The target is an aminoacyl-tRNA hydrolase from Spartinivicinus. The site addressed here combines a largely helical stretch with a neighbouring strand and nearby loops, and the binder is a nanobody (VHH) of 120 residues.

Target sequence: MDSPKAYFVIRSDLELNSAKLAVQIGHGTDLIWQHQITDQASFNSWLDPKQGDRRKIVLEVKSLEKLTHLKEKLVNNGFYCYDIVDSGYNFVEANTQTGIVIFPTAVNNNTIKRLRVYK

Starting binder sequence: QVQLQESGGGLVQPGGSLRLSCAASGLTSGIAAMSWYRQAPGKERELVATTFVLSGSTQYADSVKGRFTISRDNAKNTVSLQMNSLKPEDTAVYYCNLLIVRGNKYYNYWGQGTQVTVSS

The predicted pose of the binder on its target:
Amino acid sequence: MDSPKAYFVIRSDLELNSAKLAVQIGHGTDLIWQHQITDQASFNSWLDPKQGDRRKIVLEVKSLEKLTHLKEKLVNNGFYCYDIVDSGYNFVEANTQTGIVIFPTAVNNNTIKRLRVYK
Amino acid sequence: QVQLQESGGGLVQPGGSLRLSCAASGLTSGIAAMSWYRQAPGKERELVATTFVLSGSTQYADSVKGRFTISRDNAKNTVSLQMNSLKPEDTAVYYCNLLIVRGNKYYNYWGQGTQVTVSS
């Protein structure tokens, strides 16, 4: 059986340094836990060291517009996506959407596969 | 909104079978899980079976494992519960439930219920 993974799609146009990127992954991980009822079986499999082992993949898109289009496409294909929004004391604007997290899944999808790995 | 219509309940002898069906209509985008619950008189509502849309996984209460099978038809937004080897303790009102995820929120929708009675 394929192992479930959590996919994070982060805006590369924000040029986040490593510390800020790590915080976004933390926010997205919080969202997965907050929304575990979405698919309790997939969530439990993702956490299990013998299966998903909390595996995370970090991908990028070039803009908020591309992120929004991607989210719509993924939701229409049956994926559950949650918005990563950062209050951003060190960012240009408060409440900046920095990315999305795709709820843990073992499902293969060409749209996700074609995304570039973050930096 | 979402509307749920259950069917298939009735009176059956111990050892018999019934098939419950629940059809969802209306704004059904974002369904994450489809479940059956049951409530016997004087008891709390309990989960019987769940199927998850994304993973395709199913979960069952221990009391029904091996006897009940949940299945889903995506084309018709229908979830069914095949109940075999029925026992008197399975007597309850059975409710369909949909978990819908929109944005960062969840919504639960319930049917009106269908009576299952297992008696000699």

All structures and outcomes described here are computed predictions, and none has been checked by experiment. Residues are numbered sequentially along each chain, without an antibody numbering scheme.

At the start, the binder's CDR1 meets target Thr38 and Tyr80. CDR2 covers target Asp39 to Ala41 and reaches Tyr80 and Thr105, while CDR3 touches target Gln34, His35, Ile37, Tyr80 and Tyr82. Each variant is made from, and compared with, the best design so far, called the reference.

The first variant changes binder leucine 99 to glycine in CDR3. Against the target, it is predicted to perform better than the starting design. Leu99 rests on target Ile37, whereas glycine has no side chain and makes no lasting contact. Elsewhere, binder Leu54 gains target Gly78 and Val107, and binder Asn104 gains target Asp83. Binder Ser55 loses its backbone hydrogen bond to target Asp39, and binder Tyr106 lets go of target Gln34 and His35. Removing the leucine may let the loops settle into a better overall fit. This variant becomes the reference.

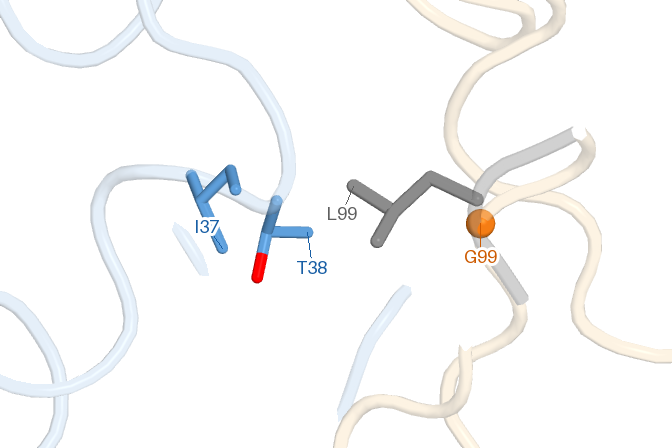
Binder leucine 99 to glycine is shown near target Ile37 and Thr38, with the old side chain gray, the new residue orange and the target residues blue. Dashes in these pictures mark polar contacts in a single prediction; the text goes by what most predictions agree on, which may be fewer bonds.

If the binder takes on tyrosine 106 to leucine in CDR3, its predicted engagement with the target is greatly impaired. Tyr106 lies against target Ile37 and Thr38, and with leucine the binder has no reliable placement. Leucine is hydrophobic too, but probably cannot replace the broad, flat face of the ring. Tyr106 stays.

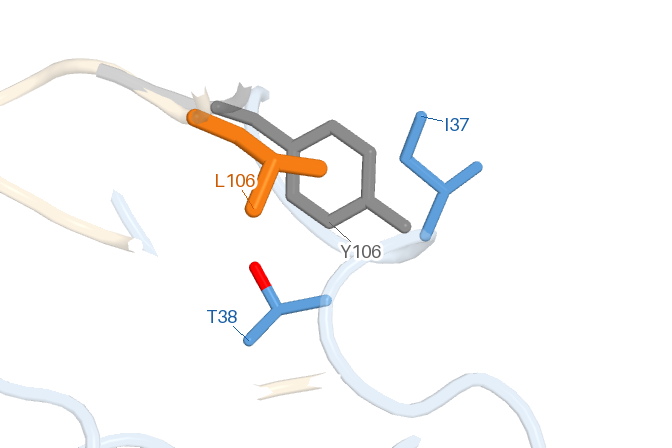
Binder tyrosine 106 to leucine is shown beside target Ile37 and Thr38.

With binder valine 101 to methionine, also in CDR3, predicted affinity falls far below that of the reference. Val101 sits against the rings of target Tyr80 and Tyr82, while the variant's position on the target is uncertain. A long, flexible side chain may fit poorly where a short, branched one nestles.

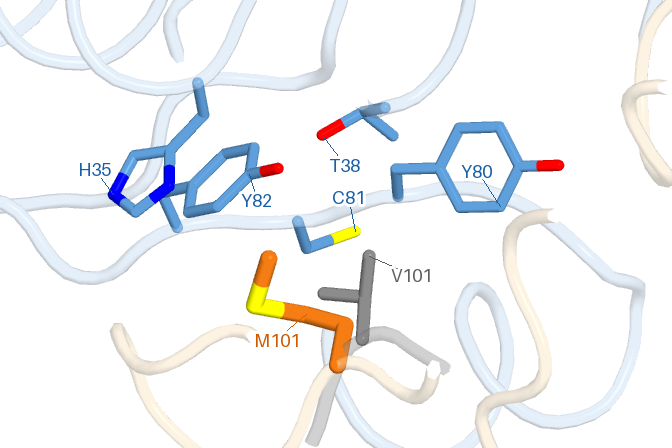
Binder valine 101 to methionine is shown with target Thr38, Tyr80 and Tyr82.

The binder bearing valine 101 to phenylalanine is expected to stick to the target far worse than the reference. A ring could in principle stack with target Tyr80 or Tyr82, but no convincing complex emerges. Both replacements are hydrophobic and larger than valine, which suggests that space is limiting. Val101 is retained.

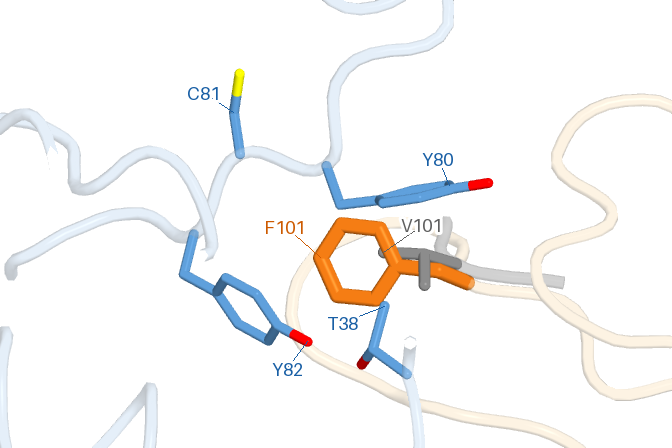
Binder valine 101 to phenylalanine is shown with target Thr38, Tyr80, Cys81 and Tyr82.

Following the substitution of binder serine 55 to tyrosine in CDR2, the target is predicted to be bound far worse than by the reference. Ser55 hydrogen-bonds to target Asp39, and the variant cannot be placed with confidence. Tyrosine keeps a hydroxyl but carries it much farther from the backbone, probably too far for the same bond.

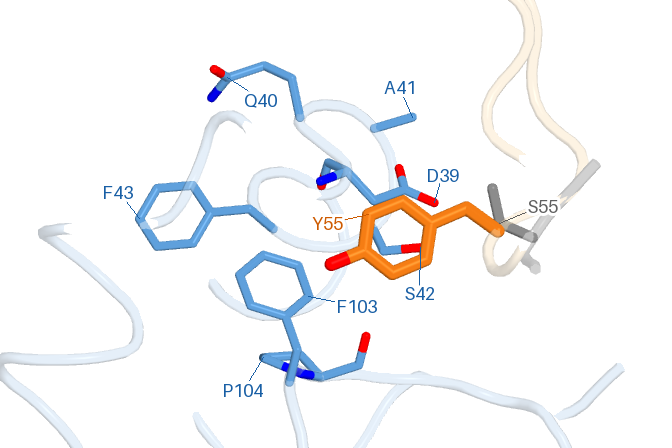
Binder serine 55 to tyrosine is laid onto the reference pose near target Asp39, Ser42 and Phe43.

The variant with alanine 32 to tryptophan in CDR1 is modelled as a far worse binder than the reference. The alanine methyl group tucks against target Thr38 and Tyr80. No dependable arrangement is found with tryptophan, whose bulky indole may keep the loop from approaching this surface.

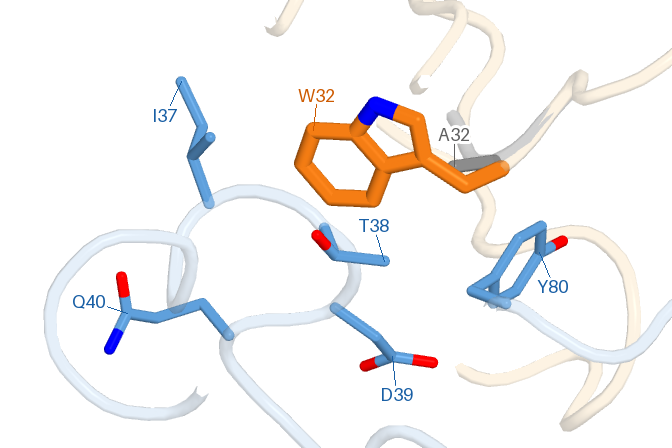
Binder alanine 32 to tryptophan is laid onto the reference pose near target Thr38, Asp39 and Tyr80.

Against the target, the variant with binder serine 55 to asparagine is predicted to perform far worse than the reference. An amide could in principle replace serine's hydrogen bond to target Asp39, yet the modelled complex is unreliable. Polarity alone seems insufficient, and the short reach of serine may be what matters.

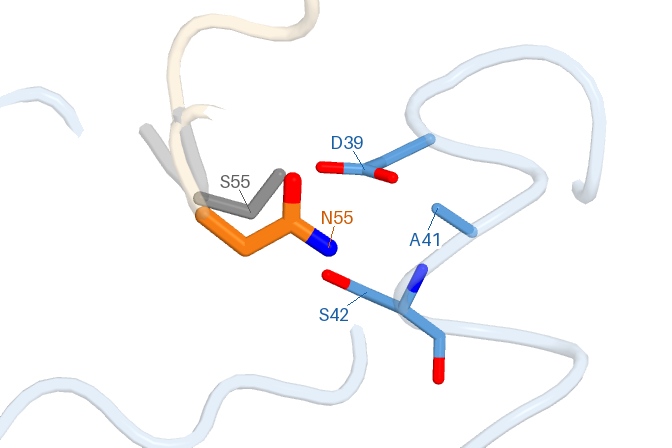
Binder serine 55 to asparagine is laid onto the reference pose beside target Asp39, Ala41 and Ser42.

If the binder takes on serine 57 to asparagine in CDR2, its engagement is expected to be impaired. Ser57 only grazes target Ala41. Asparagine packs against that residue and hydrogen-bonds to target Ser42, while binder Leu54 gains a backbone hydrogen bond to target Tyr80. These gains do not explain the outcome, and they show why added contacts alone are a poor guide. Ser57 stays.

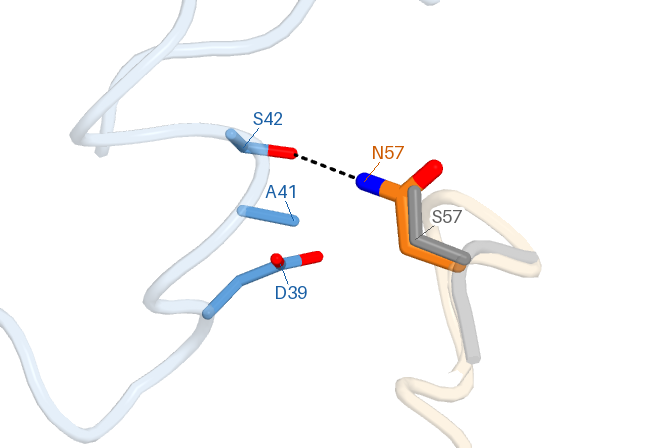
Binder serine 57 to asparagine is shown with target Asp39, Ala41 and Ser42.

With binder valine 53 to serine in CDR2, computed affinity is greatly diminished versus the reference. Either residue makes only glancing contact with target Tyr80, so the contacts offer no explanation. One possibility is that the branched, hydrophobic valine helps shape the loop that presents its neighbours to the target.

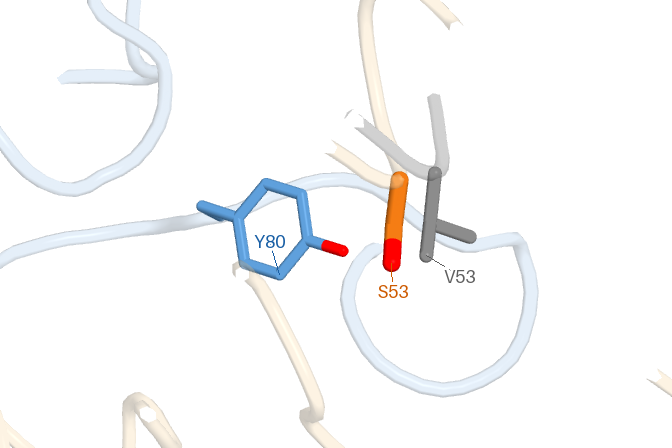
Binder valine 53 to serine is shown next to target Tyr80.

The binder bearing asparagine 104 to arginine in CDR3 is predicted to hold the target far less well than the reference. Asn104 lies against target Tyr82 and Asp83 and hydrogen-bonds to the Asp83 backbone. Although arginine might seem a natural partner for aspartate, the variant finds no well-defined position. A compact amide that reaches the backbone appears to suit this strand better than a long, charged side chain.

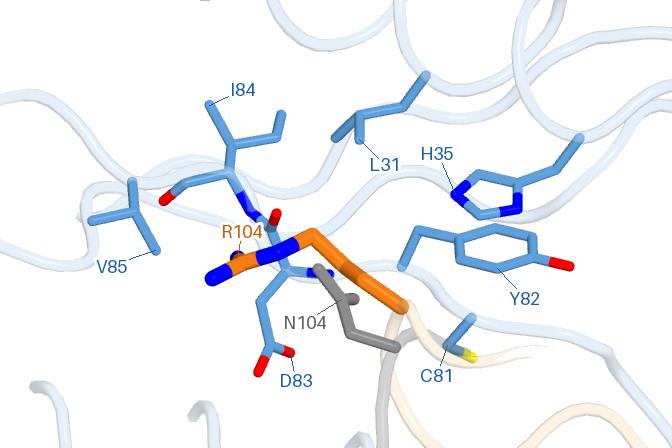
Binder asparagine 104 to arginine is laid onto the reference pose near target His35, Tyr82 and Asp83.

Following the change of binder tyrosine 106 to tryptophan, the target is expected to be bound much more weakly than by the reference. Tryptophan keeps the contacts with target Ile37 and Thr38, but those of CDR2 change. Binder Phe52 loses target Ala41, binder Leu54 trades target Gly78 and Phe79 for Thr105, and binder Ser55 regains its backbone hydrogen bond to target Asp39. The larger ring may shift the whole binder, at a cost to the fit elsewhere.

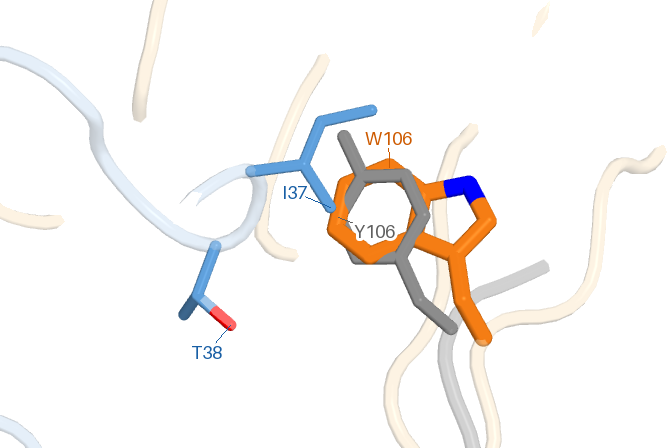
Binder tyrosine 106 to tryptophan is shown against target Ile37 and Thr38.

The variant with leucine 54 to phenylalanine in CDR2 is computed to be a far worse binder than the reference. Leu54 fits against target Gly78, Phe79, Tyr80 and Val107, all in loops. With phenylalanine the binding arrangement is uncertain, perhaps because a rigid, flat ring cannot follow this surface as leucine does.

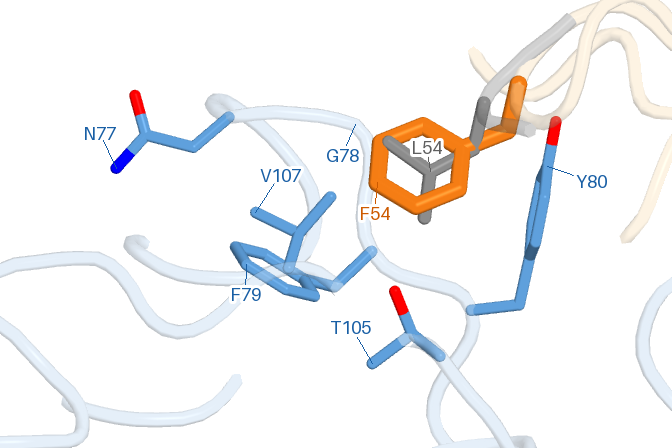
Binder leucine 54 to phenylalanine is shown among target Gly78, Phe79, Tyr80 and Val107.

Against the target, the variant with binder leucine 54 to tryptophan is predicted to perform far worse than the reference. Leucine's packing around target Phe79 and Tyr80 gives way to a complex too uncertain to interpret. Taken with phenylalanine, this suggests that the patch has little room for aromatic bulk. Leu54 is kept.

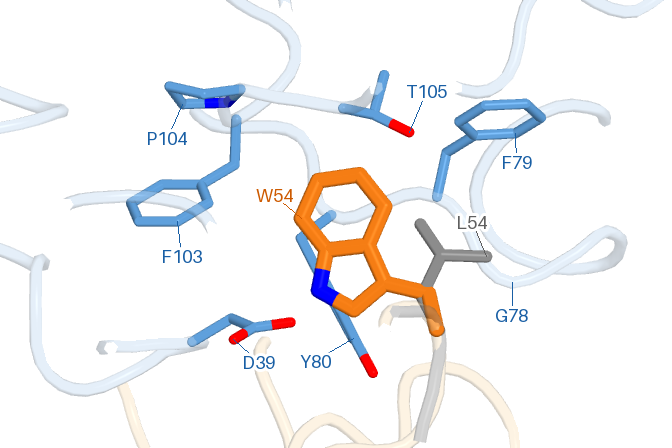
Binder leucine 54 to tryptophan is shown among target Gly78, Phe79, Tyr80 and Thr105.

If the binder takes on alanine 32 to asparagine, its modelled engagement is severely impaired. Alanine touches target Thr38 and Tyr80, whereas the variant has no trustworthy placement. Asparagine is much smaller than tryptophan, so even modest growth may crowd this spot, and burying a polar amide could add to the cost.

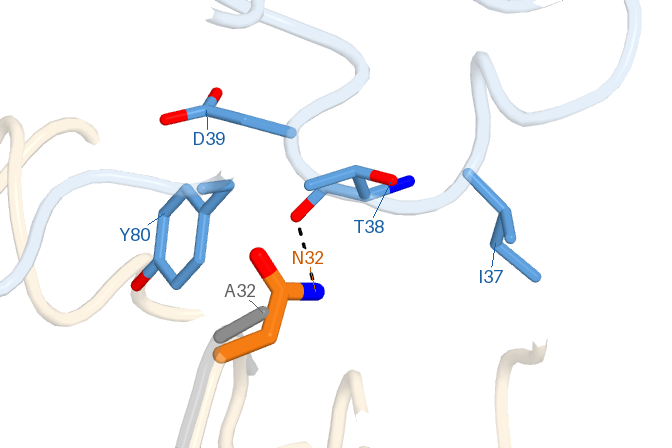
Binder alanine 32 to asparagine is shown with target Ile37, Thr38, Asp39 and Tyr80.

With binder isoleucine 31 to alanine in CDR1, predicted affinity is greatly improved over the reference. Both residues hydrogen-bond to target Tyr80 through their backbone, so the contacts do not account for the gain. Trimming a hydrophobic side chain that has no steady partner on the target may help the loop adopt its bound shape. The new reference carries Ala31 and Gly99.

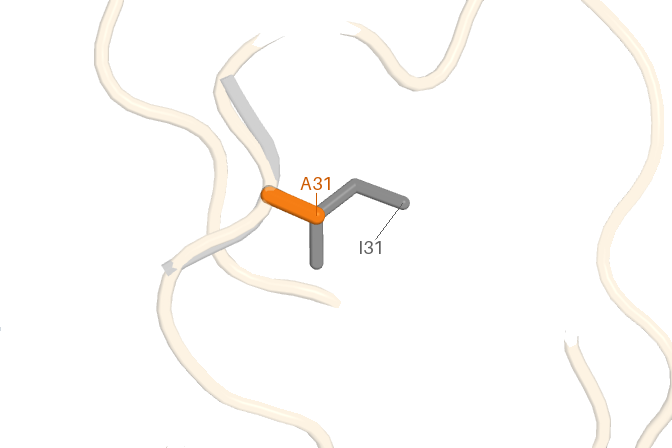
Binder isoleucine 31 to alanine is shown with no target residue close enough to be drawn.

The binder bearing phenylalanine 52 to tyrosine in CDR2 is expected to stick to the target better than the reference. The ring still covers target Asp39, Gln40 and Ala41, and the residue now reaches Thr38 as well. The added hydroxyl plausibly suits this rather polar stretch, although it forms no identified hydrogen bond. Tyr52 joins Ala31 and Gly99 in the reference.

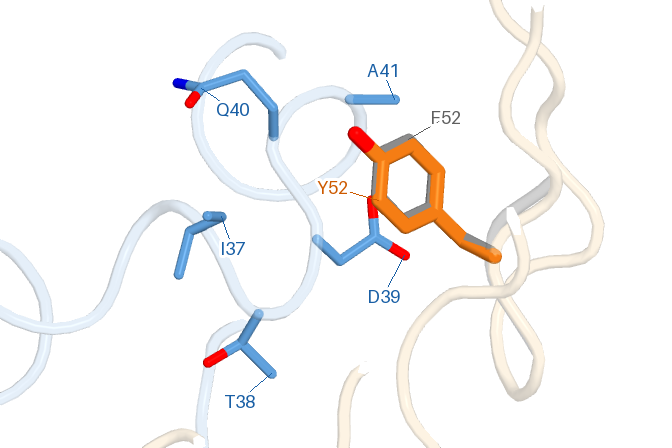
Binder phenylalanine 52 to tyrosine is shown along target Thr38, Asp39, Gln40 and Ala41.

Following the substitution of binder tyrosine 106 to leucine in this new background, the target is predicted to be bound far worse than by the reference. Leucine keeps target Ile37 but loses Thr38. Binder Val101 also loses target Thr38, while binder Leu54 gains a backbone hydrogen bond to target Tyr80. Since leucine and tryptophan both fare poorly, the particular size and shape of tyrosine seem to matter.

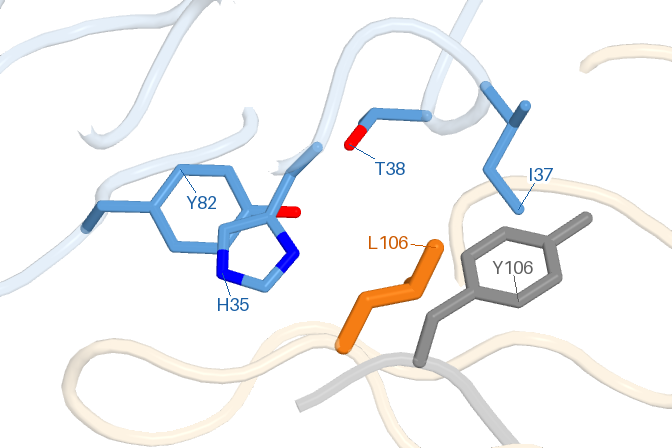
Binder tyrosine 106 to leucine is shown with target His35, Ile37, Thr38 and Tyr82.

The variant with glycine 99 to leucine, which restores the starting residue, is modelled as a worse binder than the reference. Glycine has no stable contact, whereas leucine again meets target Ile37, and binder Tyr106 recovers target His35. Glycine is thus preferred in both backgrounds, possibly because the space or flexibility it gives CDR3 outweighs those contacts.

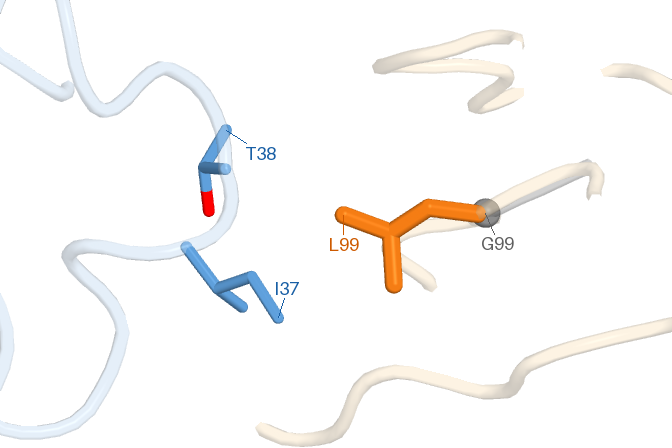
Binder glycine 99 to leucine is shown near target Ile37 and Thr38.

Against the target, the variant with binder serine 55 to lysine is predicted to perform far worse than the reference. Lysine could in principle turn serine's hydrogen bond with target Asp39 into a salt bridge, but no credible bound arrangement results. Aromatic, amide and charged replacements all fare badly here, and all are larger than serine, which points to a size limit.

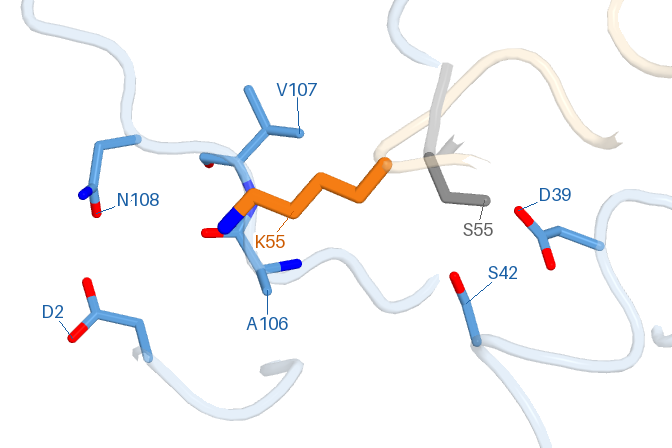
Binder serine 55 to lysine is laid onto the reference pose near target Asp39, Ser42 and Val107.

The best design overall combines isoleucine 31 to alanine, phenylalanine 52 to tyrosine and leucine 99 to glycine. It is predicted to bind far better than the starting design, and its interface is modelled with confidence.

Final binder sequence: QVQLQESGGGLVQPGGSLRLSCAASGLTSGAAAMSWYRQAPGKERELVATTYVLSGSTQYADSVKGRFTISRDNAKNTVSLQMNSLKPEDTAVYYCNLGIVRGNKYYNYWGQGTQVTVSS

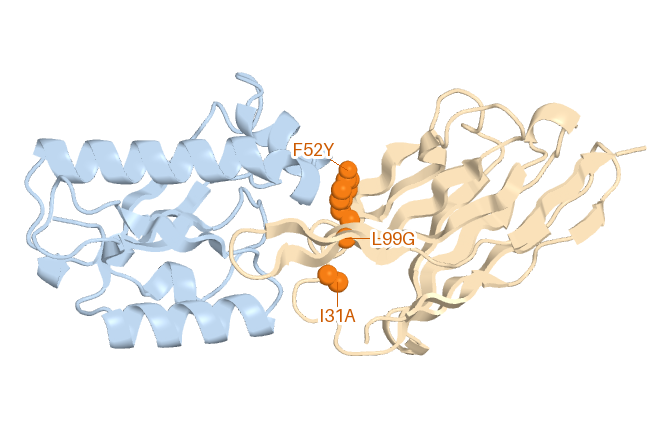
The whole final complex is shown with the target pale blue, the binder pale orange and the side chains that differ from the start as orange spheres.

The predictions favor a binder that fits closely against two stretches of the target, Ile37 to Ala41 and Gly78 to Asp83, with all three CDRs meeting at target Thr38 and Tyr80. In CDR1 they favor small residues: Ala31, whose backbone bonds to target Tyr80, and Ala32, against target Thr38 and Tyr80. In CDR2 they favor the Tyr52 ring across target Thr38 to Ala41, the aliphatic Leu54 against target Gly78 to Tyr80 and Val107, and the small hydroxyl of Ser55 at target Asp39. Binder Val53 and Ser57 are preferred to the replacements tried, despite their light contact.

In CDR3 the predictions favor glycine at 99, the compact Val101 against target Thr38, Tyr80 and Tyr82, and the Tyr106 ring over target Ile37 and Thr38. Binder Asn104 supplies a short amide that bonds to the backbone of target Asp83, while its own backbone bonds to target His35. The predictions argue against enlarging binder positions 32, 54, 55 and 101, exchanging Tyr106 for leucine or tryptophan, and placing long cationic side chains at 55 or 104 merely because a target aspartate lies nearby.